Our target is a DinB-like domain-containing protein from Chitinophagaceae: MQPYNTTKLIDELEQQTESFLQKAVSDWQMTSPARLLKQPAENKWSLAQCLEHLNSYGHYYLPAIEKAIKTAKQNNWPSKEIFKPGRFGDYFTKLMMPDIQQKKMKKMSAPKNHTPTAALDSGKVLSEFISQQEKILVLLQEARKVDIEKAKVPVSIAKFIRLKLGDTFRFIIMHNYRHVLQAERALQKACIEGAEIGETTALASF

Our starting nanobody, numbered sequentially along its chain, is: QVQLQESGGGLVQAGGSLRLSCAASGNTFSIYSMGWYRQAPGKEREFVAAIFRSGRILYADSVKGRFTISRDNAKNTVYLQMNSLKPEDTAVYYCASLYTNYWGQGTQVTVSS

Here is the predicted structure of the unmutated complex.
Amino acid sequence: MQPYNTTKLIDELEQQTESFLQKAVSDWQMTSPARLLKQPAENKWSLAQCLEHLNSYGHYYLPAIEKAIKTAKQNNWPSKEIFKPGRFGDYFTKLMMPDIQQKKMKKMSAPKNHTPTAALDSGKVLSEFISQQEKILVLLQEARKVDIEKAKVPVSIAKFIRLKLGDTFRFIIMHNYRHVLQAERALQKACIEGAEIGETTALASF
Amino acid sequence: QVQLQESGGGLVQAGGSLRLSCAASGNTFSIYSMGWYRQAPGKEREFVAAIFRSGRILYADSVKGRFTISRDNAKNTVYLQMNSLKPEDTAVYYCASLYTNYWGQGTQVTVSS
């Protein structure tokens, strides 16, 4: 595992999270509930289902990250210039990475406790996603003040496994990226179908 | 239960300025992350600007440098200062609570040439 400059790593994570926030507030907020909820095929997730899946991860990880930062501040673990990834953190992050250039992606089923339901309130799901991306940005700023290598976060599915705080951010943001891409593909298919059948619900988001 | 009320719209000549306000009632924290959106006749609603709890601000490219979003947390109010207005800025302007997905009723802005 190649080490990172800590400041540069956090800057890149912020830039990526800002891009998700930008898509949500500028594009998805304007999209009708019908399009947000439209599955692109049988057993393929809609945009709303992708976001609900991400929101369920955030429900665990964001409080866990916040606790790790608080502990690091209380213990006076100051920031360090270099971040060295852990083996598990690097593995989980790479597992989430989409391979857009090769058109090969590892097929992964969501755990049962993170599988979205088919009956969703798209407005509530989108609002929660926006809130979570803002919270991630706040937590990244707070993380600049602490040792993101020494602070640890328990993994949601195996809490005896603890990730470095920096690796936890890398993992959740790569996971967000994977499903934001999936959500965008689902939305693009929904918009094409709407246009072909003379969709008149351009104002339906209200 | 949150209510959002926009004000400050009206008719203005091109090159002029307007200041929109969005007051929140019913919940003192509803303005943490707020957005302005607009809808011109015959067009889809589009993003204008957002201000987040952290103070981070985003603008649509079409309004950068001309519009300024700000807030006054003591008054639970978000503002949109619109300068150098153009006829294409003519629209109904809506404020929204981004965390709770509540929307105001809108205020009309008309920019004449």

All structures and binding effects here are predicted, not measured, and may be mistaken.

## Design 1

We begin with arginine 56 to serine and asparagine 101 to threonine. If tested, this design should come out far behind our template, the starting nanobody. In CDR2, Arg56 forms a salt bridge with target Glu18 and rests against target Leu137. Serine manages only a hydrogen bond to Glu18. That loss may matter, since binder position 101 only grazes the target either way.

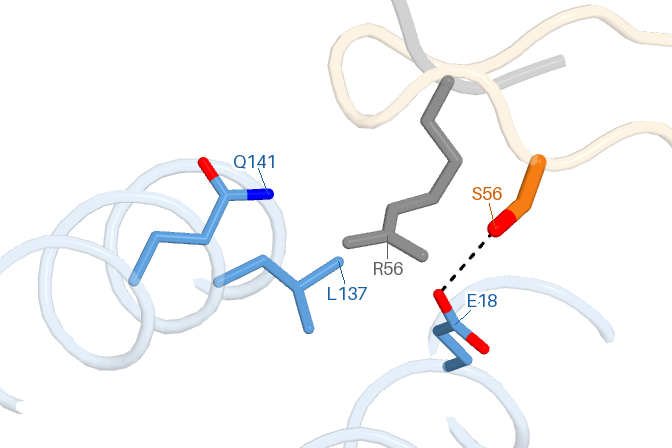
Arginine 56 (gray) to serine (orange), with target Glu18, Leu137 and Gln141 in blue. Dashes in these pictures mark polar contacts in a single prediction; the text follows the consensus of the predictions, so the two can differ.

## Design 2

The binder with phenylalanine 52 to aspartate and asparagine 101 to glutamine is predicted to underperform the template badly. Phe52 covers target Leu21, Val25 and Glu134, a greasy patch beside an acid, which probably makes a poor home for aspartate. The variant cannot be placed reliably, so its contacts are unknown.

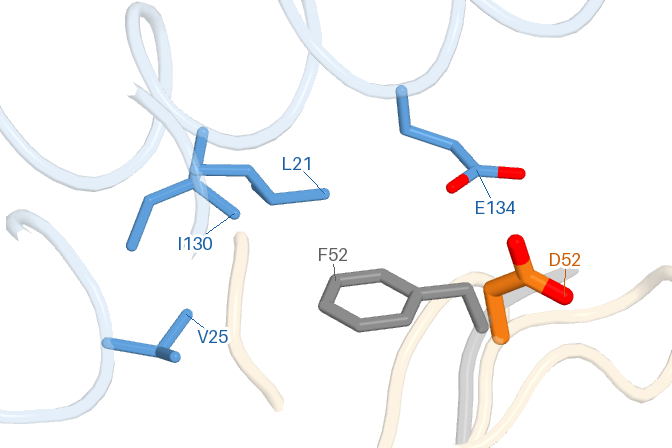
Phenylalanine 52 to aspartate, overlaid on the template's pose, with target Leu21, Val25 and Glu134.

## Design 3

With arginine 53 to aspartate and asparagine 101 to glycine, the modelled nanobody seems to bind about as strongly as the template. Asp53 hydrogen-bonds to target Glu134 through backbone, Gly101 stays peripheral, and binder Leu98 and Tyr99 gain packing. None of this yields a net benefit.

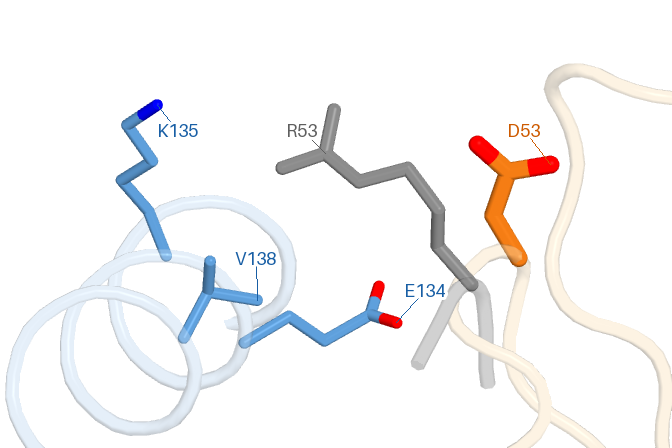
Arginine 53 to aspartate, near target Glu134, Lys135 and Val138.

## Design 4

So, tyrosine 32 to aspartate versus the template: the variant is predicted to bind tighter. Neither residue at this CDR1 position touches the target consistently. Elsewhere, binder Tyr99 settles against target Ile130, while binder Ser54 loses its backbone hydrogen bond to target Glu134. The contacts offer no clear explanation, but Asp32 joins our template.

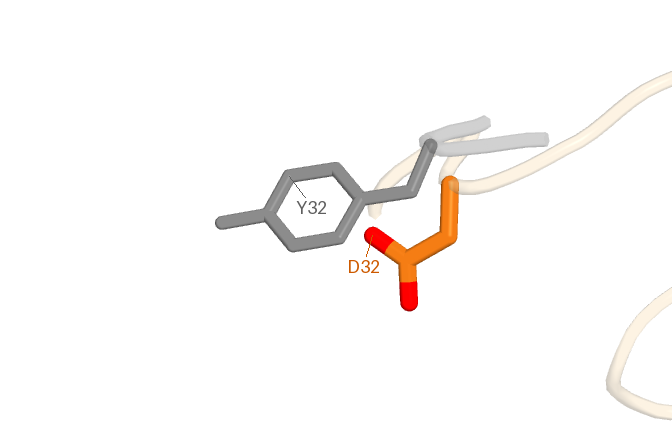
Tyrosine 32 to aspartate, with no target residue near enough to draw.

## Design 5

Now take phenylalanine 52 to tryptophan with tyrosine 99 to phenylalanine: unfavorable, by prediction. Trp52 keeps the same neighbors. In CDR3, Phe99 still lies against target Ile130 and Ser131, but the hydrogen bond to target Glu134 is gone. Either the missing hydroxyl or the bulkier Trp52 could be responsible.

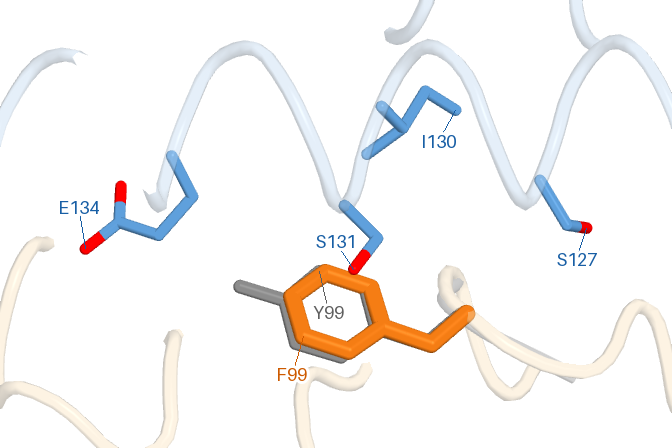
Tyrosine 99 to phenylalanine, beside target Ile130, Ser131 and Glu134.

## Design 6

If leucine 98 to asparagine is tested, it should fall behind the template. Leu98 makes a backbone hydrogen bond with target Ser127, whereas Asn98 only skims the surface. Other hydrogen bonds rearrange, and binder Tyr99 loses its packing against target Ile130. A polar amide probably suits this partly hydrophobic spot less well.

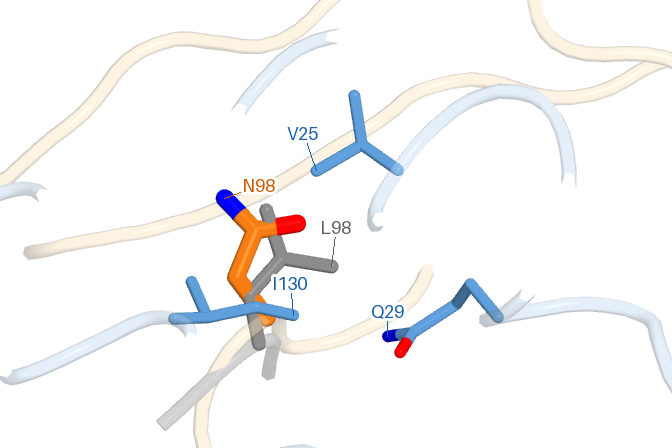
Leucine 98 to asparagine, facing target Val25, Gln29 and Ile130.

## Design 7

The binder with arginine 56 to tryptophan and threonine 100 to valine is expected to underperform the template. Trp56 leans on target Glu18 and Leu21, giving up the salt bridge and the contact with target Leu137. Binder position 100 remains marginal. New hydrogen bonds to target Glu134 apparently cannot make up the difference.

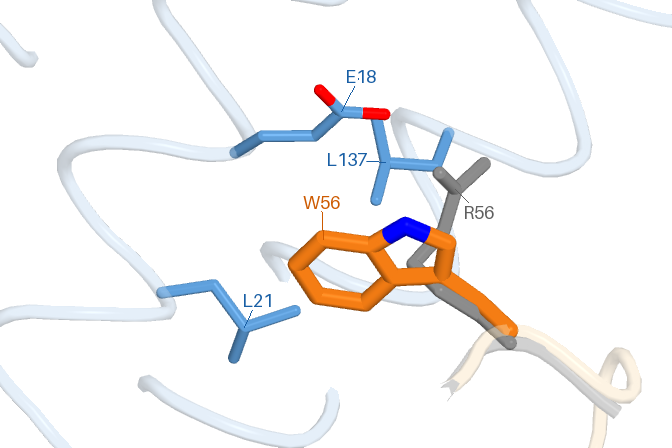
Arginine 56 to tryptophan, with target Glu18, Leu21 and Leu137.

## Design 8

With arginine 56 to histidine and leucine 98 to proline, computed binding seems weaker than the template's. His56 trades the salt bridge with target Glu18 for a hydrogen bond. With Pro98, the backbone hydrogen bond moves from target Ser127 to Gln29, and binder Tyr37 and Trp103 stop packing against that glutamine. Either mutation could carry the cost.

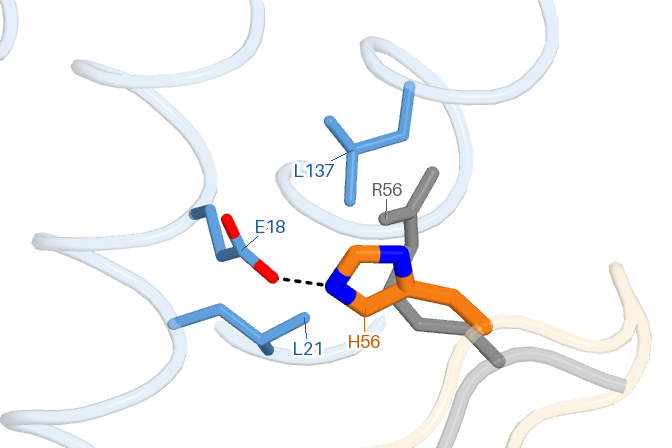
Arginine 56 to histidine, with target Glu18, Leu21 and Leu137.

## Design 9

So, arginine 56 to leucine plus leucine 58 to alanine, versus the template: predicted binding is about the same. Yet the bridge to target Glu18 disappears, and Ala58 hardly reaches target Gln22, where leucine rested. A new salt bridge between binder Glu44 and target Arg35 may compensate. We keep our template.

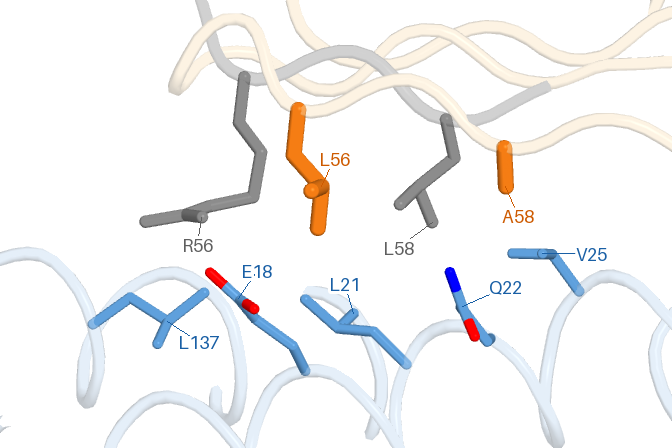
Arginine 56 to leucine and leucine 58 to alanine, with target Glu18, Gln22 and Leu137.

## Design 10

For arginine 56 to valine with tyrosine 99 to histidine, the prediction is unfavorable. Val56 holds on to target Leu137 but loses Glu18. His99 hydrogen-bonds to target Glu134 and Ser127, but lacks tyrosine's packing against target Ile130 and Ser131. Both smaller side chains cover less ground, a plausible cause.

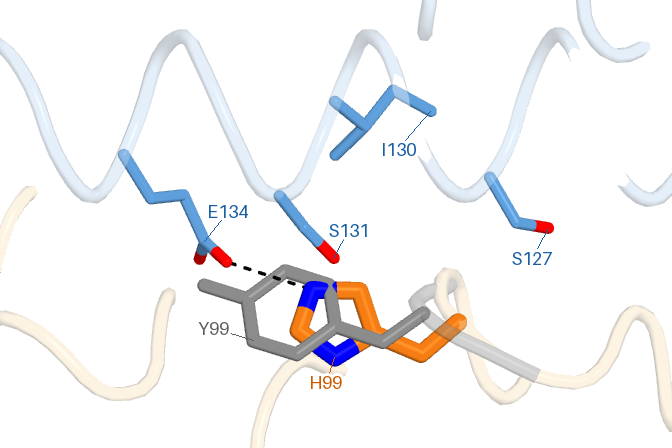
Tyrosine 99 to histidine, among target Ser127, Ile130, Ser131 and Glu134.

## Design 11

If methionine 34 to valine and leucine 58 to phenylalanine are tested together, they should come out ahead of the template. Where Leu58 meets only target Gln22, Phe58 spreads across Glu18, Leu21, Gln22 and Val25 on the target helix. That broader packing is a likely explanation. Binder position 34 makes no lasting contact either way, though it could act indirectly. We carry both mutations forward.

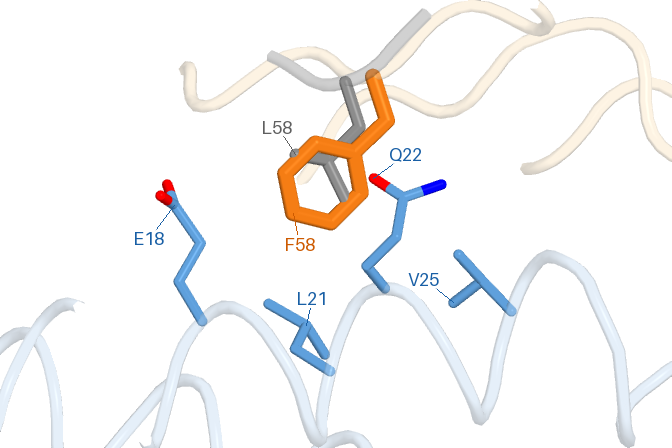
Leucine 58 to phenylalanine, against target Glu18, Leu21, Gln22 and Val25.

## Design 12

The binder with leucine 98 to phenylalanine is predicted to match the new template. The ring keeps leucine's contacts and adds target Ile130. However, binder Tyr99 lets go of that same residue, and binder Ser54 loses its hydrogen bond to target Glu134. It looks like an even trade, and Leu98 stays.

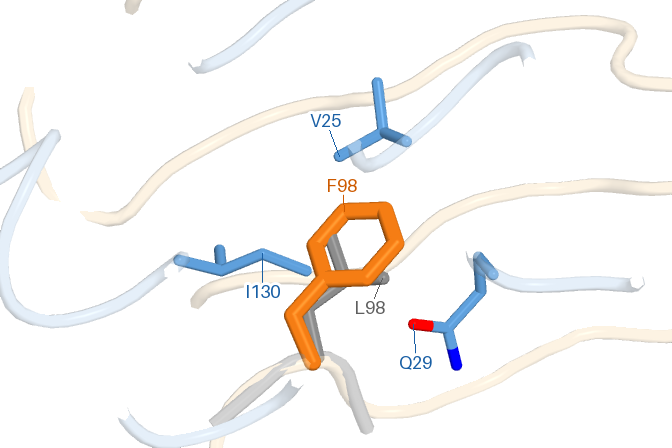
Leucine 98 to phenylalanine, facing target Val25, Gln29 and Ile130.

## Design 13

With phenylalanine 52 to leucine and threonine 100 to glutamine, the modelled variant seems to bind less strongly than the template. Leu52 still meets target Leu21 and Glu134 but misses Val25. Gln100, like threonine, merely brushes target Ser127, so the lost ring is the likelier cause.

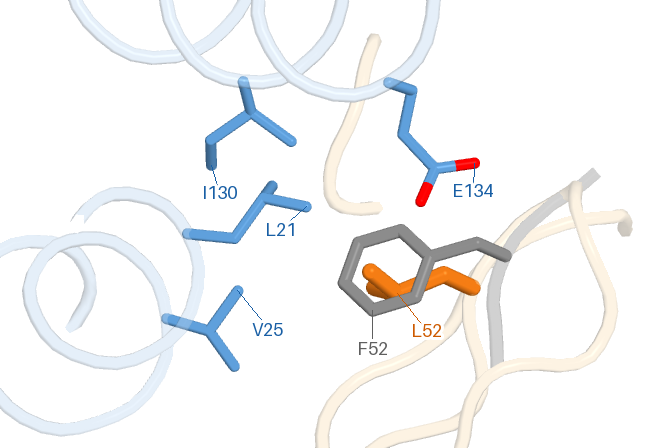
Phenylalanine 52 to leucine, with target Leu21, Val25 and Glu134.

## Design 14

So, arginine 56 to methionine plus phenylalanine 58 to tyrosine, versus the template: we expect weaker binding. Met56 touches target Leu21 but cannot form the salt bridge. Of the target residues that Phe58 covers, Tyr58 retains only Gln22. Both losses may contribute.

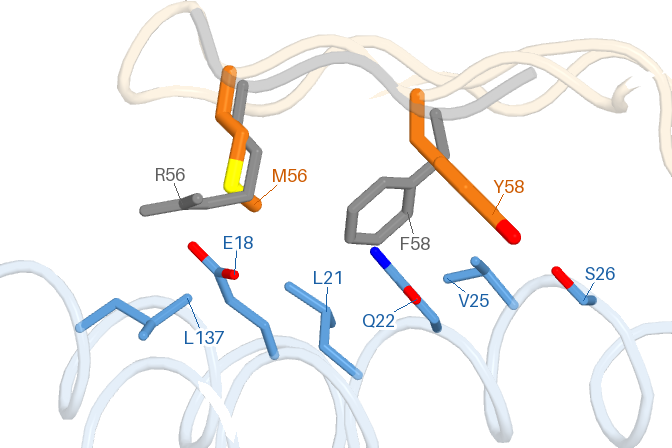
Arginine 56 to methionine and phenylalanine 58 to tyrosine, with target Glu18, Leu21, Gln22 and Val25.

## Design 15

Asparagine 101 to aspartate has essentially no predicted effect. Asp101 preserves the packing against target Gly123 and the backbone hydrogen bond to target Ser127. Its negative charge sits near target Asp121, and binder Leu98 loses its own bond to Ser127, but both changes appear tolerated. The template stands.

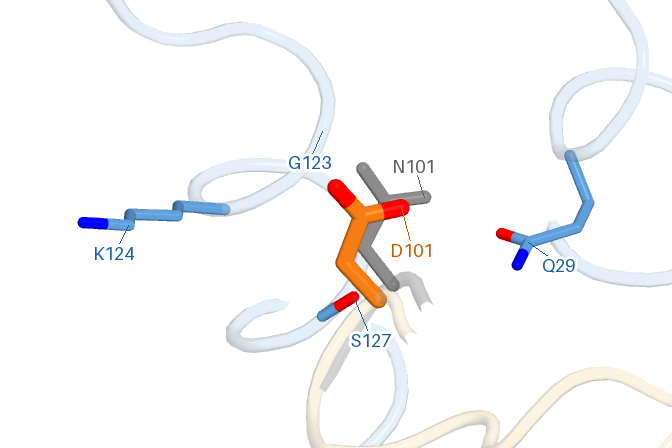
Asparagine 101 to aspartate, near target Gly123, Lys124 and Ser127.

## What the predictions favor

Our best is design 11, which combines Asp32, Val34 and Phe58 and is predicted to bind far better than the start: QVQLQESGGGLVQAGGSLRLSCAASGNTFSIDSVGWYRQAPGKEREFVAAIFRSGRIFYADSVKGRFTISRDNAKNTVYLQMNSLKPEDTAVYYCASLYTNYWGQGTQVTVSS

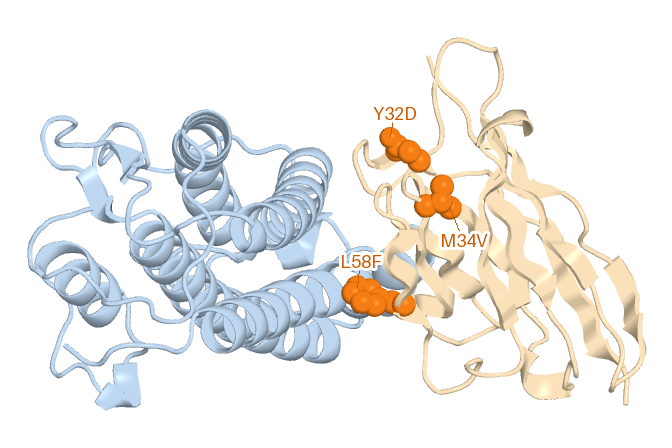
The final complex, with the target pale blue, the binder pale orange and the mutated side chains as orange spheres.

What does this target want? The predictions favor phenylalanines at binder positions 52 and 58, covering target Leu21 and Val25, with Arg56 pairing with target Glu18. In CDR3, they favor a hydrophobic residue at 98 and tyrosine at 99, the latter against target Ile130, Ser131 and Glu134. The binder's framework supplies Tyr37, Arg45, Phe47 and Trp103 around target Val25, Ser26, Gln29 and Met30, though we have no mutations there to judge by.

Keep Asp32 and Val34, even without direct contacts, and allow asparagine or aspartate at 101. Avoid asparagine at 98, and be wary of replacing Phe52, Arg56 or Tyr99, remembering that the evidence for those three comes from paired mutations, and that one design lacking Arg56 holds level in the predictions.